# Substitutions in a nanobody against ClpS

The target is the Clp protease adaptor ClpS from Flavobacteriales, or possibly one domain of it: MSMNPEIDVLEEVLTVEETVDKKDLIVFNDDVNSFDHVINSLIKVCKHKPIQAEQCTFIVHYKGKCQVKRGDYEQLEPMCVALHDRGISAEIQ

The binder is a nanobody (VHH) that starts as: DVQLQASGGGSVQAGGSLRLSCVASQNLTSTAVMGWYRQVPGSQRERVALIFKGFTVYAGSVEGRFTISRDNAKNSIYLQMNNLKPEDSAVYYCRASDDRYYWGQGTQVTVSS

Modelled complex:
Amino acid sequence: MSMNPEIDVLEEVLTVEETVDKKDLIVFNDDVNSFDHVINSLIKVCKHKPIQAEQCTFIVHYKGKCQVKRGDYEQLEPMCVALHDRGISAEIQ
Amino acid sequence: DVQLQASGGGSVQAGGSLRLSCVASQNLTSTAVMGWYRQVPGSQRERVALIFKGFTVYAGSVEGRFTISRDNAKNSIYLQMNNLKPEDSAVYYCRASDDRYYWGQGTQVTVSS
């Protein structure tokens, strides 16, 4: 436990900043991937329940993109890579 | 637990029409995705049409010929199948996606030349 007040305040500020610095994993529409392929990929990669994956896939199809997960960069990066490996357009924003 | 009852299958000649119906045993959430799949022996089930809050998607082979619709008051979905072709012959299954997948028992559609 630190007895230095300035170090304790700095650690508190850094902790607050980290807890509010969440990112979004976004999937984008493309003409290559089938509806079913996108659904199955969201279930397997992002751990969506079936209805969530189907809803997001409809939104991707009709609105061009959908947020499929929110979290820290370290959580989202392997998901984003896995979606890319499946040929799905995705970004962390 | 949701049970789905599909009906309306039968035999028609090519160019004919059929209307399938599917009734759910209880109300699904307004965000449930419902639809129709079909299967010929020896193949996997394939998506025919899905509906979500009035938005629809169709397999390319049926687009322009089939129309899915939903009546929330009757807890039902329908598939109007026009200009039927022999390749549309299959067992048609109603499916709902809520907390998990629910499948109906299937109804046979046979289209003869």
């Amino acid at each position: 436990m630190s007895m230095n007040p300035e170090i304790d305040v700095l650690e508190e500020v850094l902790t607050v900043e980290e807890t509010v610095d969440k990112k979004d994993l976004i999937v984008f529409n493309d003409d290559v991937n089938s509806f079913d392929h996108v659904i199955n990929s969201l279930i397997k990669v992002c751990k969506h329940k079936p209805i969530q994956a189907e809803q997001c896939t409809f939104i991707v199809h009709y609105k061009g993109k959908c947020q499929v997960k929110r979290g820290d960069y370290e959580q989202l990066e392997p998901m984003c890579v896995a979606l890319h490996d499946r040929g799905i357009s995705a970004e962390i924003q | 637990d949701v049970q789905l009852q599909a009906s309306g299958g039968g035999s028609v000649q090519a160019g004919g029409s059929l209307r399938l119906s599917c009734v759910a045993s209880q109300n699904l959430t307004s965000t449930a995705v419902m639809g129709w799949y079909r299967q010929v022996p020896g193949s996997q089930r394939e998506r025919v049409a899905l509906i979500f809050k009035g938005f629809t998607v169709y397999a390319g082979s049926v687009e322009g010929r089939f129309t899915i619709s939903r009546d929330n008051a009757k807890n039902s979905i329908y598939l109007q199948m026009n200009n039927l072709k022999p390749e549309d012959s299959a067992v048609y299954y109603c499916r709902a996606s809520d907390d998990r997948y629910y499948w109906g028992q299937g109804t046979q559609v046979t289209v003869s030349s």

The site on ClpS is mostly helical. It includes the aromatic Phe35, Phe58 and Tyr62, the acidic Asp36 and Glu54, the polar Gln55, and the nonpolar Pro50 and Ile51. The nanobody meets it with three binding loops, CDR1, CDR2 and CDR3, and with framework Arg47. Numbering is sequential along each chain and follows no antibody scheme.

All structures and changes in binding here come from computation, not from experiment. Each step makes a substitution in the current lead, the best design up to that point.

## Val57Thr

What happens when the binder's Val57, in CDR2, becomes threonine?

Predicted binding is about the same, so the starting design stays. Threonine has nearly the shape of valine and likewise rests against the target's Phe35 and Phe58, which may be why its hydroxyl is tolerated. The binder's Arg47 loses contact with Phe35.

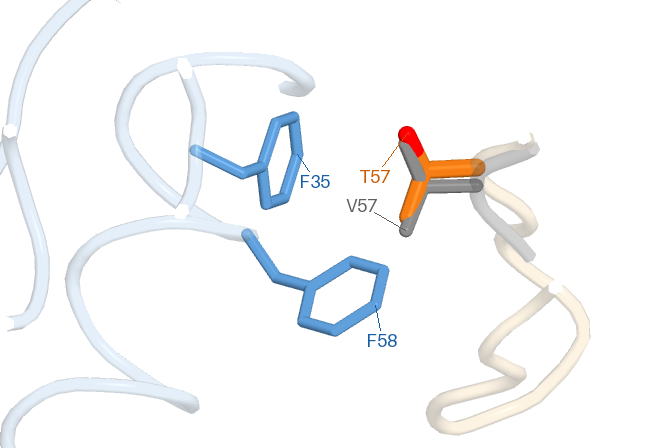
Val57Thr, with the old side chain in gray, the new one in orange, and the target's Phe35 and Phe58 in blue. The close-ups each come from a single predicted structure, whose polar contacts are dashed; the discussion ignores those that don't recur across predictions.

## Val33Arg

How does arginine fare in place of Val33 in CDR1?

It underperforms badly in silico and is dropped. Valine lies against the target's Glu54 and Phe58, while the variant cannot be placed reliably. Arginine could in principle pair with Glu54, but there is probably too little room for it.

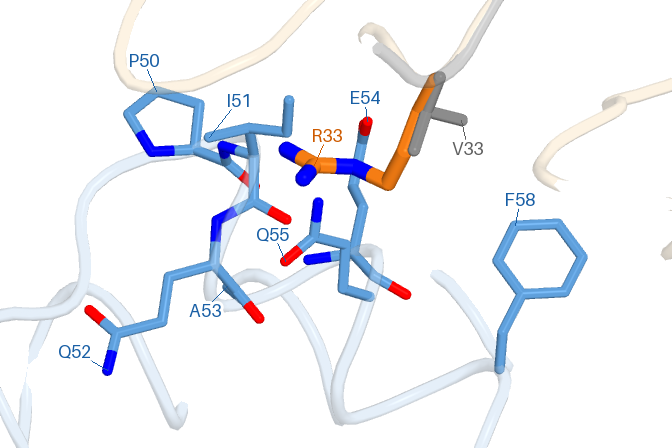
Val33Arg laid onto the earlier pose, with target residues including Glu54, Gln55 and Phe58.

## Leu50Ala

What follows from changing CDR2's Leu50 to alanine?

The prediction is roughly level, and leucine stays. Leucine touches the target's Phe35 and Phe58, whereas alanine reaches only Phe58. The nanobody shifts, bringing its Phe52, Lys53 and Phe55 against the target's Ile59, Tyr62 and Phe35, respectively, while CDR1 gives up contacts with Gln55 and Glu54. These gains and losses may cancel.

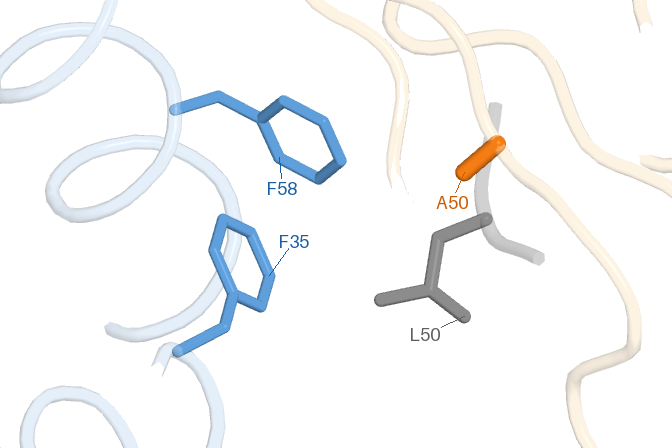
Leu50Ala beside the target's Phe35 and Phe58.

## Thr31Arg

What does arginine do in place of Thr31 in CDR1?

It makes little difference in silico and is not kept. Threonine's backbone hydrogen bond to the target's Gln55 gives way to a glancing contact with Ile51, suggesting that this bond contributes little.

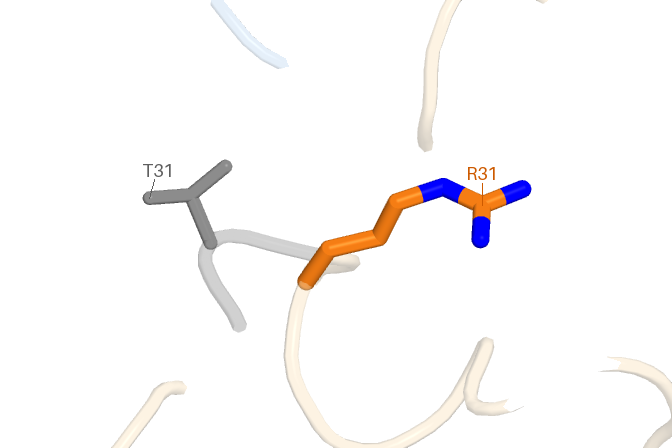
Thr31Arg, with the old binder laid onto the new pose.

## Leu50Ile

How does the design respond when CDR2's Leu50 becomes isoleucine?

It is predicted to bind worse, so leucine remains. Where leucine sits against the target's Phe35 and Phe58, the variant has no dependable placement. Isoleucine is just as hydrophobic but branches nearer the backbone, so shape is the likely difficulty.

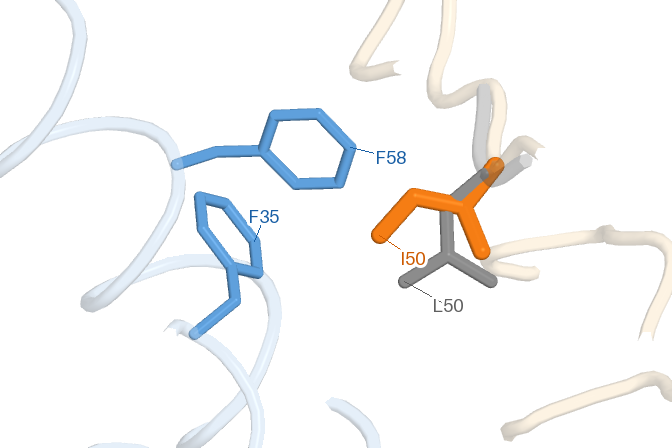
Leu50Ile with the target's Phe35 and Phe58.

## Phe55His

What is the effect of histidine in place of Phe55 in CDR2?

The variant comes out far behind in the prediction and is discarded. Phenylalanine leans on the target's Phe58 and Tyr62, but with histidine the binding arrangement becomes uncertain. A more polar ring may be a poor partner for this aromatic surface.

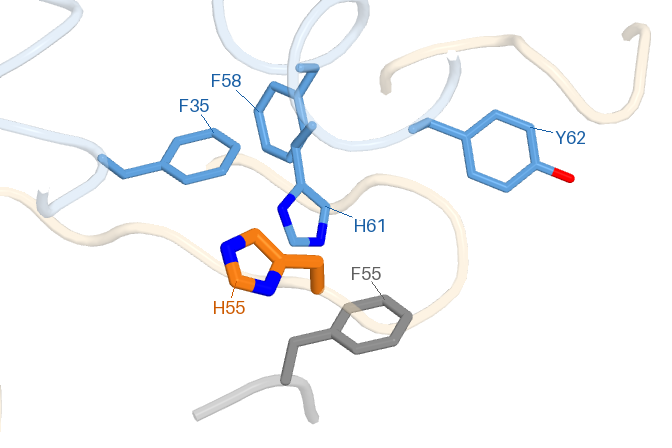
Phe55His among the target's Phe35, Phe58, His61 and Tyr62.

## Phe55Met

And if the binder's Phe55 becomes methionine?

This variant outperforms the starting design in silico and becomes the current lead. Methionine keeps the contacts with the target's Phe58 and Tyr62, although the binder's Arg47 loses touch with Phe35. A flexible, nonpolar chain may settle against the rings more easily, but the contacts alone do not explain the gain.

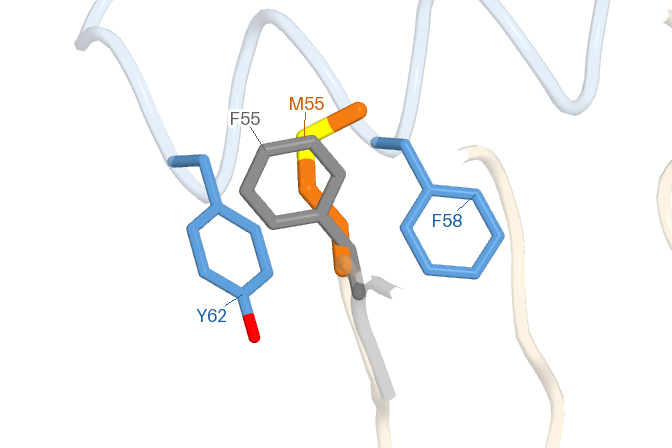
Phe55Met beside the target's Phe58 and Tyr62.

## Asp98Leu

What happens when Asp98 in CDR3 becomes leucine?

The design is predicted to bind better, and Leu98 joins Met55 in the current lead. Old and new residues both make a backbone-to-backbone hydrogen bond with the target's Ile51. The binder's Ser97 trades contact with Ile51 for Pro50, and its Thr31 loses the bond to Gln55. Removing a charge beside a nonpolar part of an acidic target plausibly helps, though no new contact from leucine confirms this.

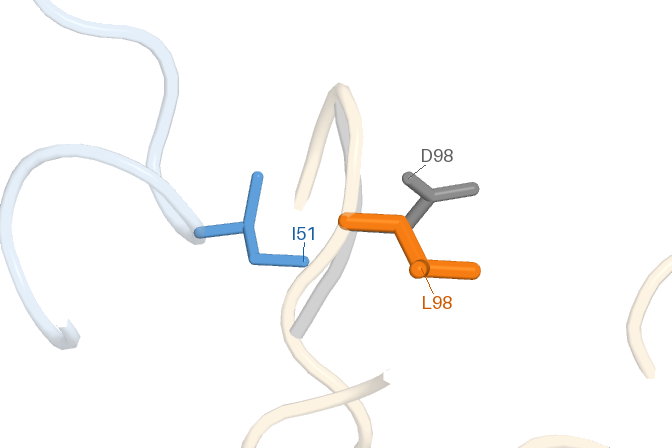
Asp98Leu next to the target's Ile51.

## Arg100Gln

How does glutamine compare with Arg100 in CDR3?

The two finish about even in the prediction, and arginine stays. Each only grazes the target's Pro50, so charge seems to matter little at this edge of the interface.

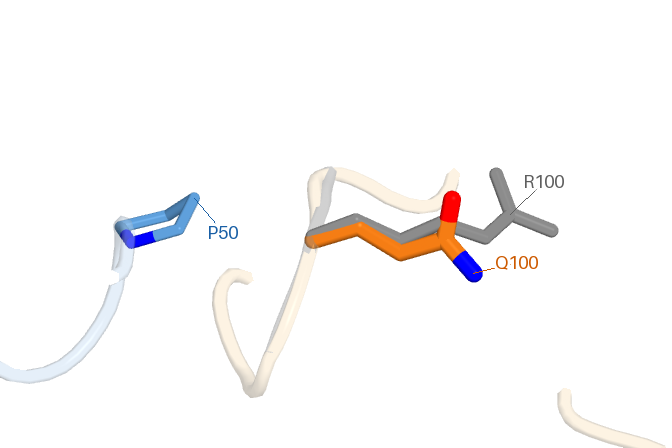
Arg100Gln near the target's Pro50.

## Leu50Ile with Met55 and Leu98

What does isoleucine at binder position 50 do in the current lead?

It falls far behind in silico and is rejected. Like leucine, it contacts the target's Phe35 and Phe58. Elsewhere, the binder's Val33 gains contact with Phe58, and its Tyr101 loses a hydrogen bond to Glu54. These small changes do not readily explain so large a drop.

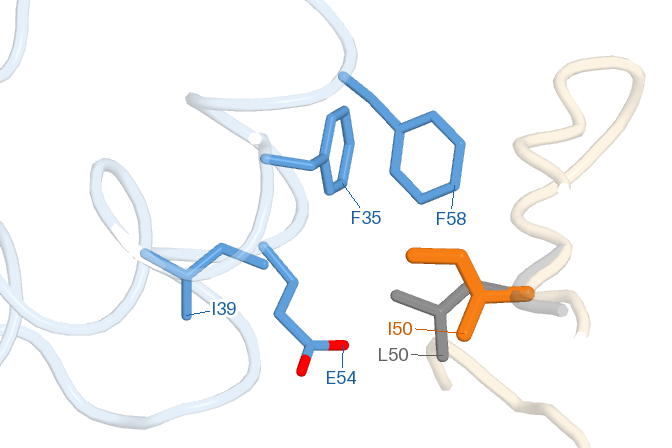
Leu50Ile with the target's Phe35, Ile39, Glu54 and Phe58.

## Phe52Asn

What comes of replacing Phe52 in CDR2 with asparagine?

The variant comes out ahead in the prediction, and Asn52 is carried forward. Phenylalanine lies against the target's Gln55 and Phe58. Asparagine keeps the Phe58 contact and forms a hydrogen bond with Gln55. Giving that polar residue a polar partner probably accounts for the gain, which comes even though the binder's Tyr101 loses its bond to Glu54.

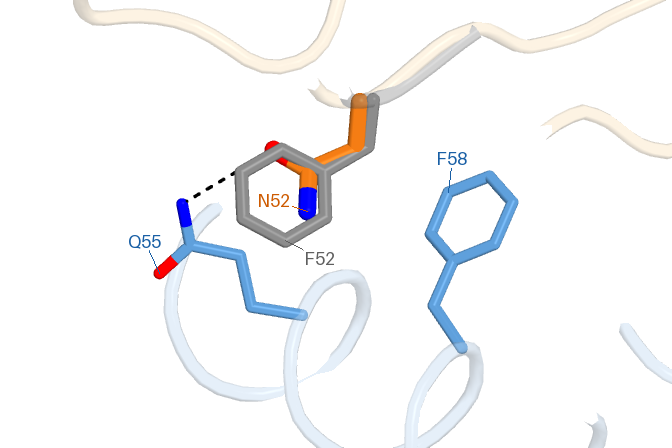
Phe52Asn beside the target's Gln55 and Phe58.

## Asn52Leu

What if the binder's new Asn52 becomes leucine?

Predicted binding is much worse, so asparagine stays. Leucine touches the target's Gln55 and Phe58, but its side chain cannot form a hydrogen bond. The bond from the binder's Tyr101 to Glu54 returns without rescuing the design. Together with the previous step, this points to the value of bonding to Gln55 from this position.

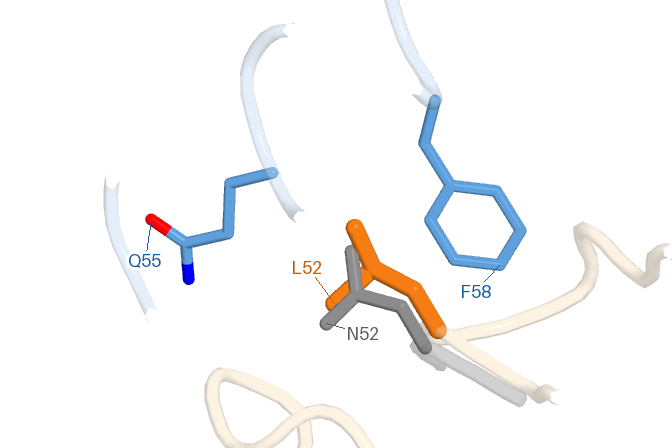
Asn52Leu beside the target's Gln55 and Phe58.

## Leu50Val

How does valine serve in place of CDR2's Leu50?

It underperforms the current lead in silico and is set aside. Valine keeps the target's Phe58 but loses Phe35, which the binder's Arg47 now touches. Size alone is an unlikely cause, since alanine is tolerated in the starting design. Valine and isoleucine both branch at the beta carbon, which may fit poorly here.

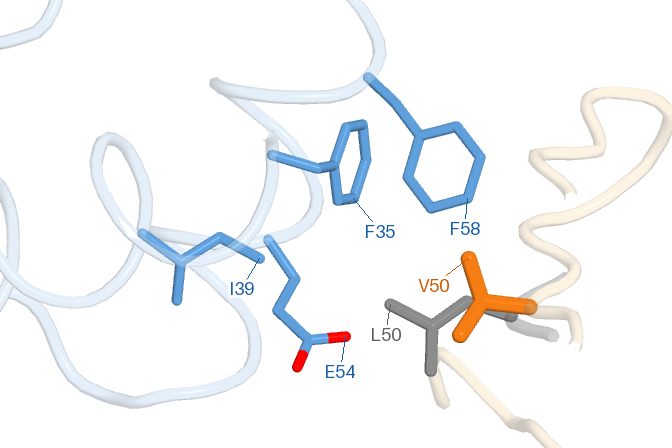
Leu50Val with the target's Phe35, Ile39, Glu54 and Phe58.

## Arg95Lys

What happens when CDR3's Arg95 becomes lysine?

The prediction hardly moves, and the current lead keeps arginine. Either residue forms a salt bridge with the target's Glu54, so the positive charge appears to matter more than the group carrying it.

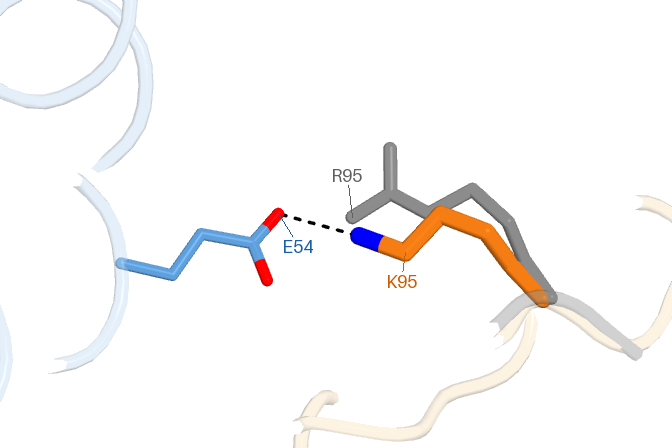
Arg95Lys with the target's Glu54.

## Arg100Gln with Asn52

How does Arg100Gln in CDR3 fare now that the binder carries Asn52?

It again ties in silico and is not adopted. Both side chains merely brush the target's Pro50, consistent with a peripheral role.

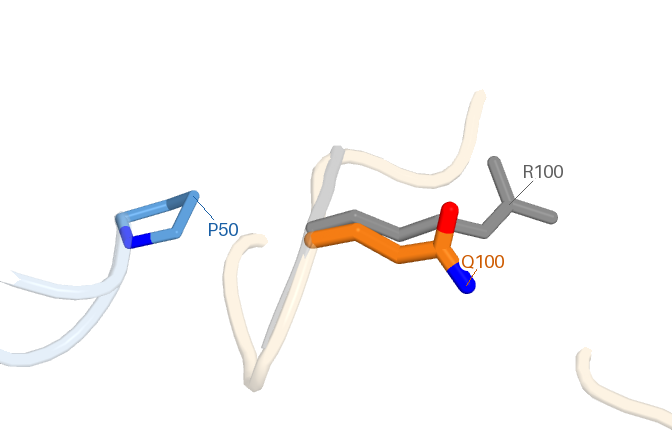
Arg100Gln near the target's Pro50.

## Leu50Arg

What is the effect of arginine in place of CDR2's Leu50?

The design is predicted to bind far worse, and leucine is retained. No trustworthy arrangement emerges for the variant. A long, charged side chain probably cannot be accommodated where leucine meets the target's Phe35 and Phe58.

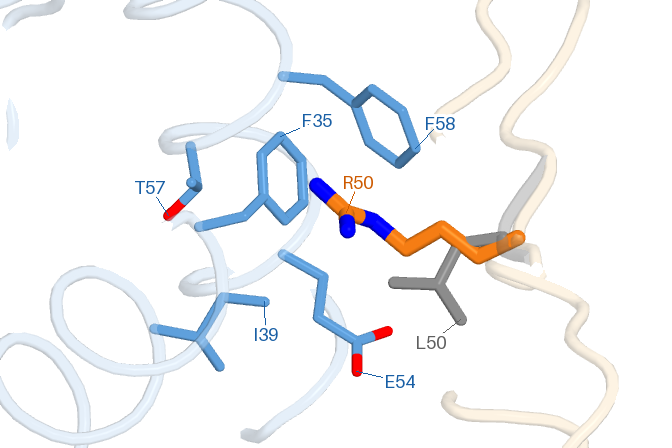
Leu50Arg laid onto the earlier pose, with target residues including Phe35, Glu54 and Phe58.

## Leu28Ile

What follows when Leu28 in CDR1 becomes isoleucine?

Computed binding is essentially unchanged, and the current lead stands. Neither residue makes lasting contact with the target, which probably explains why a swap that is costly at position 50 is neutral here.

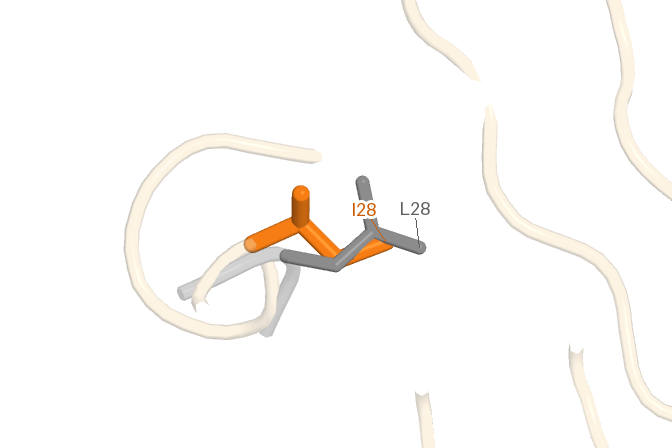
Leu28Ile, with no target residue close enough to be drawn.

## Ser97Arg

How does the design respond to arginine in place of CDR3's Ser97?

It underperforms by a wide margin in silico, so serine stays. Serine nestles against the target's Pro50 and forms a hydrogen bond with Glu54, while the variant's position on the target is unresolved. As at binder position 33, bulk seems to outweigh any attraction to Glu54.

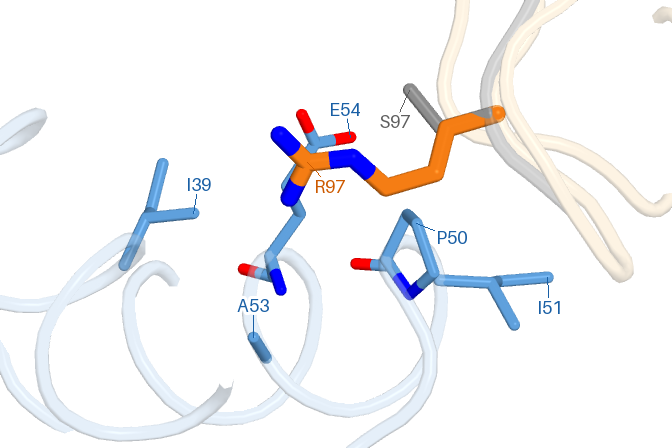
Ser97Arg laid onto the earlier pose, with target residues including Pro50, Ile51 and Glu54.

## Ser97Gly

And if the binder's Ser97 becomes glycine?

This too comes out far behind in the prediction and is dropped. Glycine only skims the target's Pro50, Ile51 and Glu54. Serine's hydrogen bond to Glu54 is gone, as is the one from the binder's Asn52 to Gln55. The missing hydroxyl and a more flexible loop may both contribute.

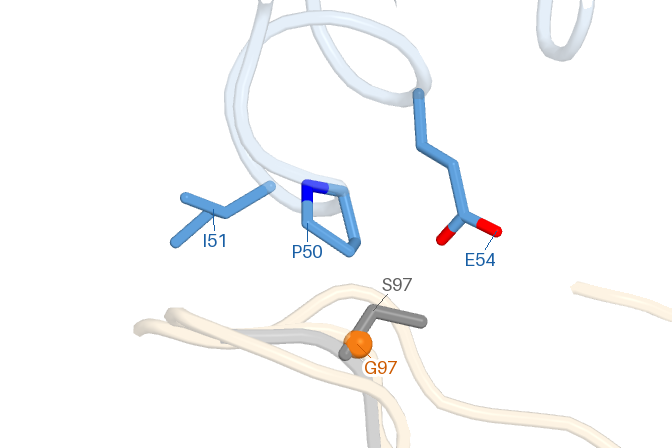
Ser97Gly with the target's Pro50, Ile51 and Glu54.

## Phe52Asn, Phe55Met and Asp98Leu together

The best design carries these three substitutions: DVQLQASGGGSVQAGGSLRLSCVASQNLTSTAVMGWYRQVPGSQRERVALINKGMTVYAGSVEGRFTISRDNAKNSIYLQMNNLKPEDSAVYYCRASLDRYYWGQGTQVTVSS

It is predicted to bind far better than the starting nanobody, and its interface is modelled with confidence.

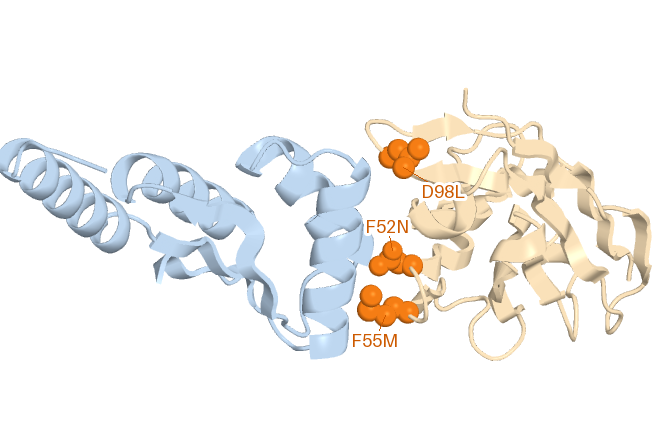
The final complex, with ClpS in pale blue, the nanobody in pale orange, and its Asn52, Met55 and Leu98 side chains as orange spheres.

## What ClpS wants from a binder

The predictions favor nonpolar CDR2 side chains over the target's aromatic patch: Leu50 and Val57 against Phe35 and Phe58, and a flexible Met55 against Phe58 and Tyr62. Threonine also serves at position 57. Alongside, they favor a small polar Asn52 that bonds to the target's Gln55, while the binder's Thr56 backbone bonds to Tyr62.

In CDR3, the favored design meets the target's Glu54 with a positive residue at position 95 and the small hydroxyl side chain of Ser97. The binder's Ser97 and Tyr101 cover Pro50, and leucine is preferred to aspartate at position 98, whose backbone pairs with Ile51. Outside that loop, the binder's Val33 rests against Glu54, and its Arg47 forms a salt bridge with Asp36.

The predictions argue against arginine at binder positions 33, 50 and 97, isoleucine or valine at 50, leucine at 52, histidine at 55 and glycine at 97. They are indifferent to the substitutions tried at positions 28, 31 and 100, which lie at or beyond the rim of the interface.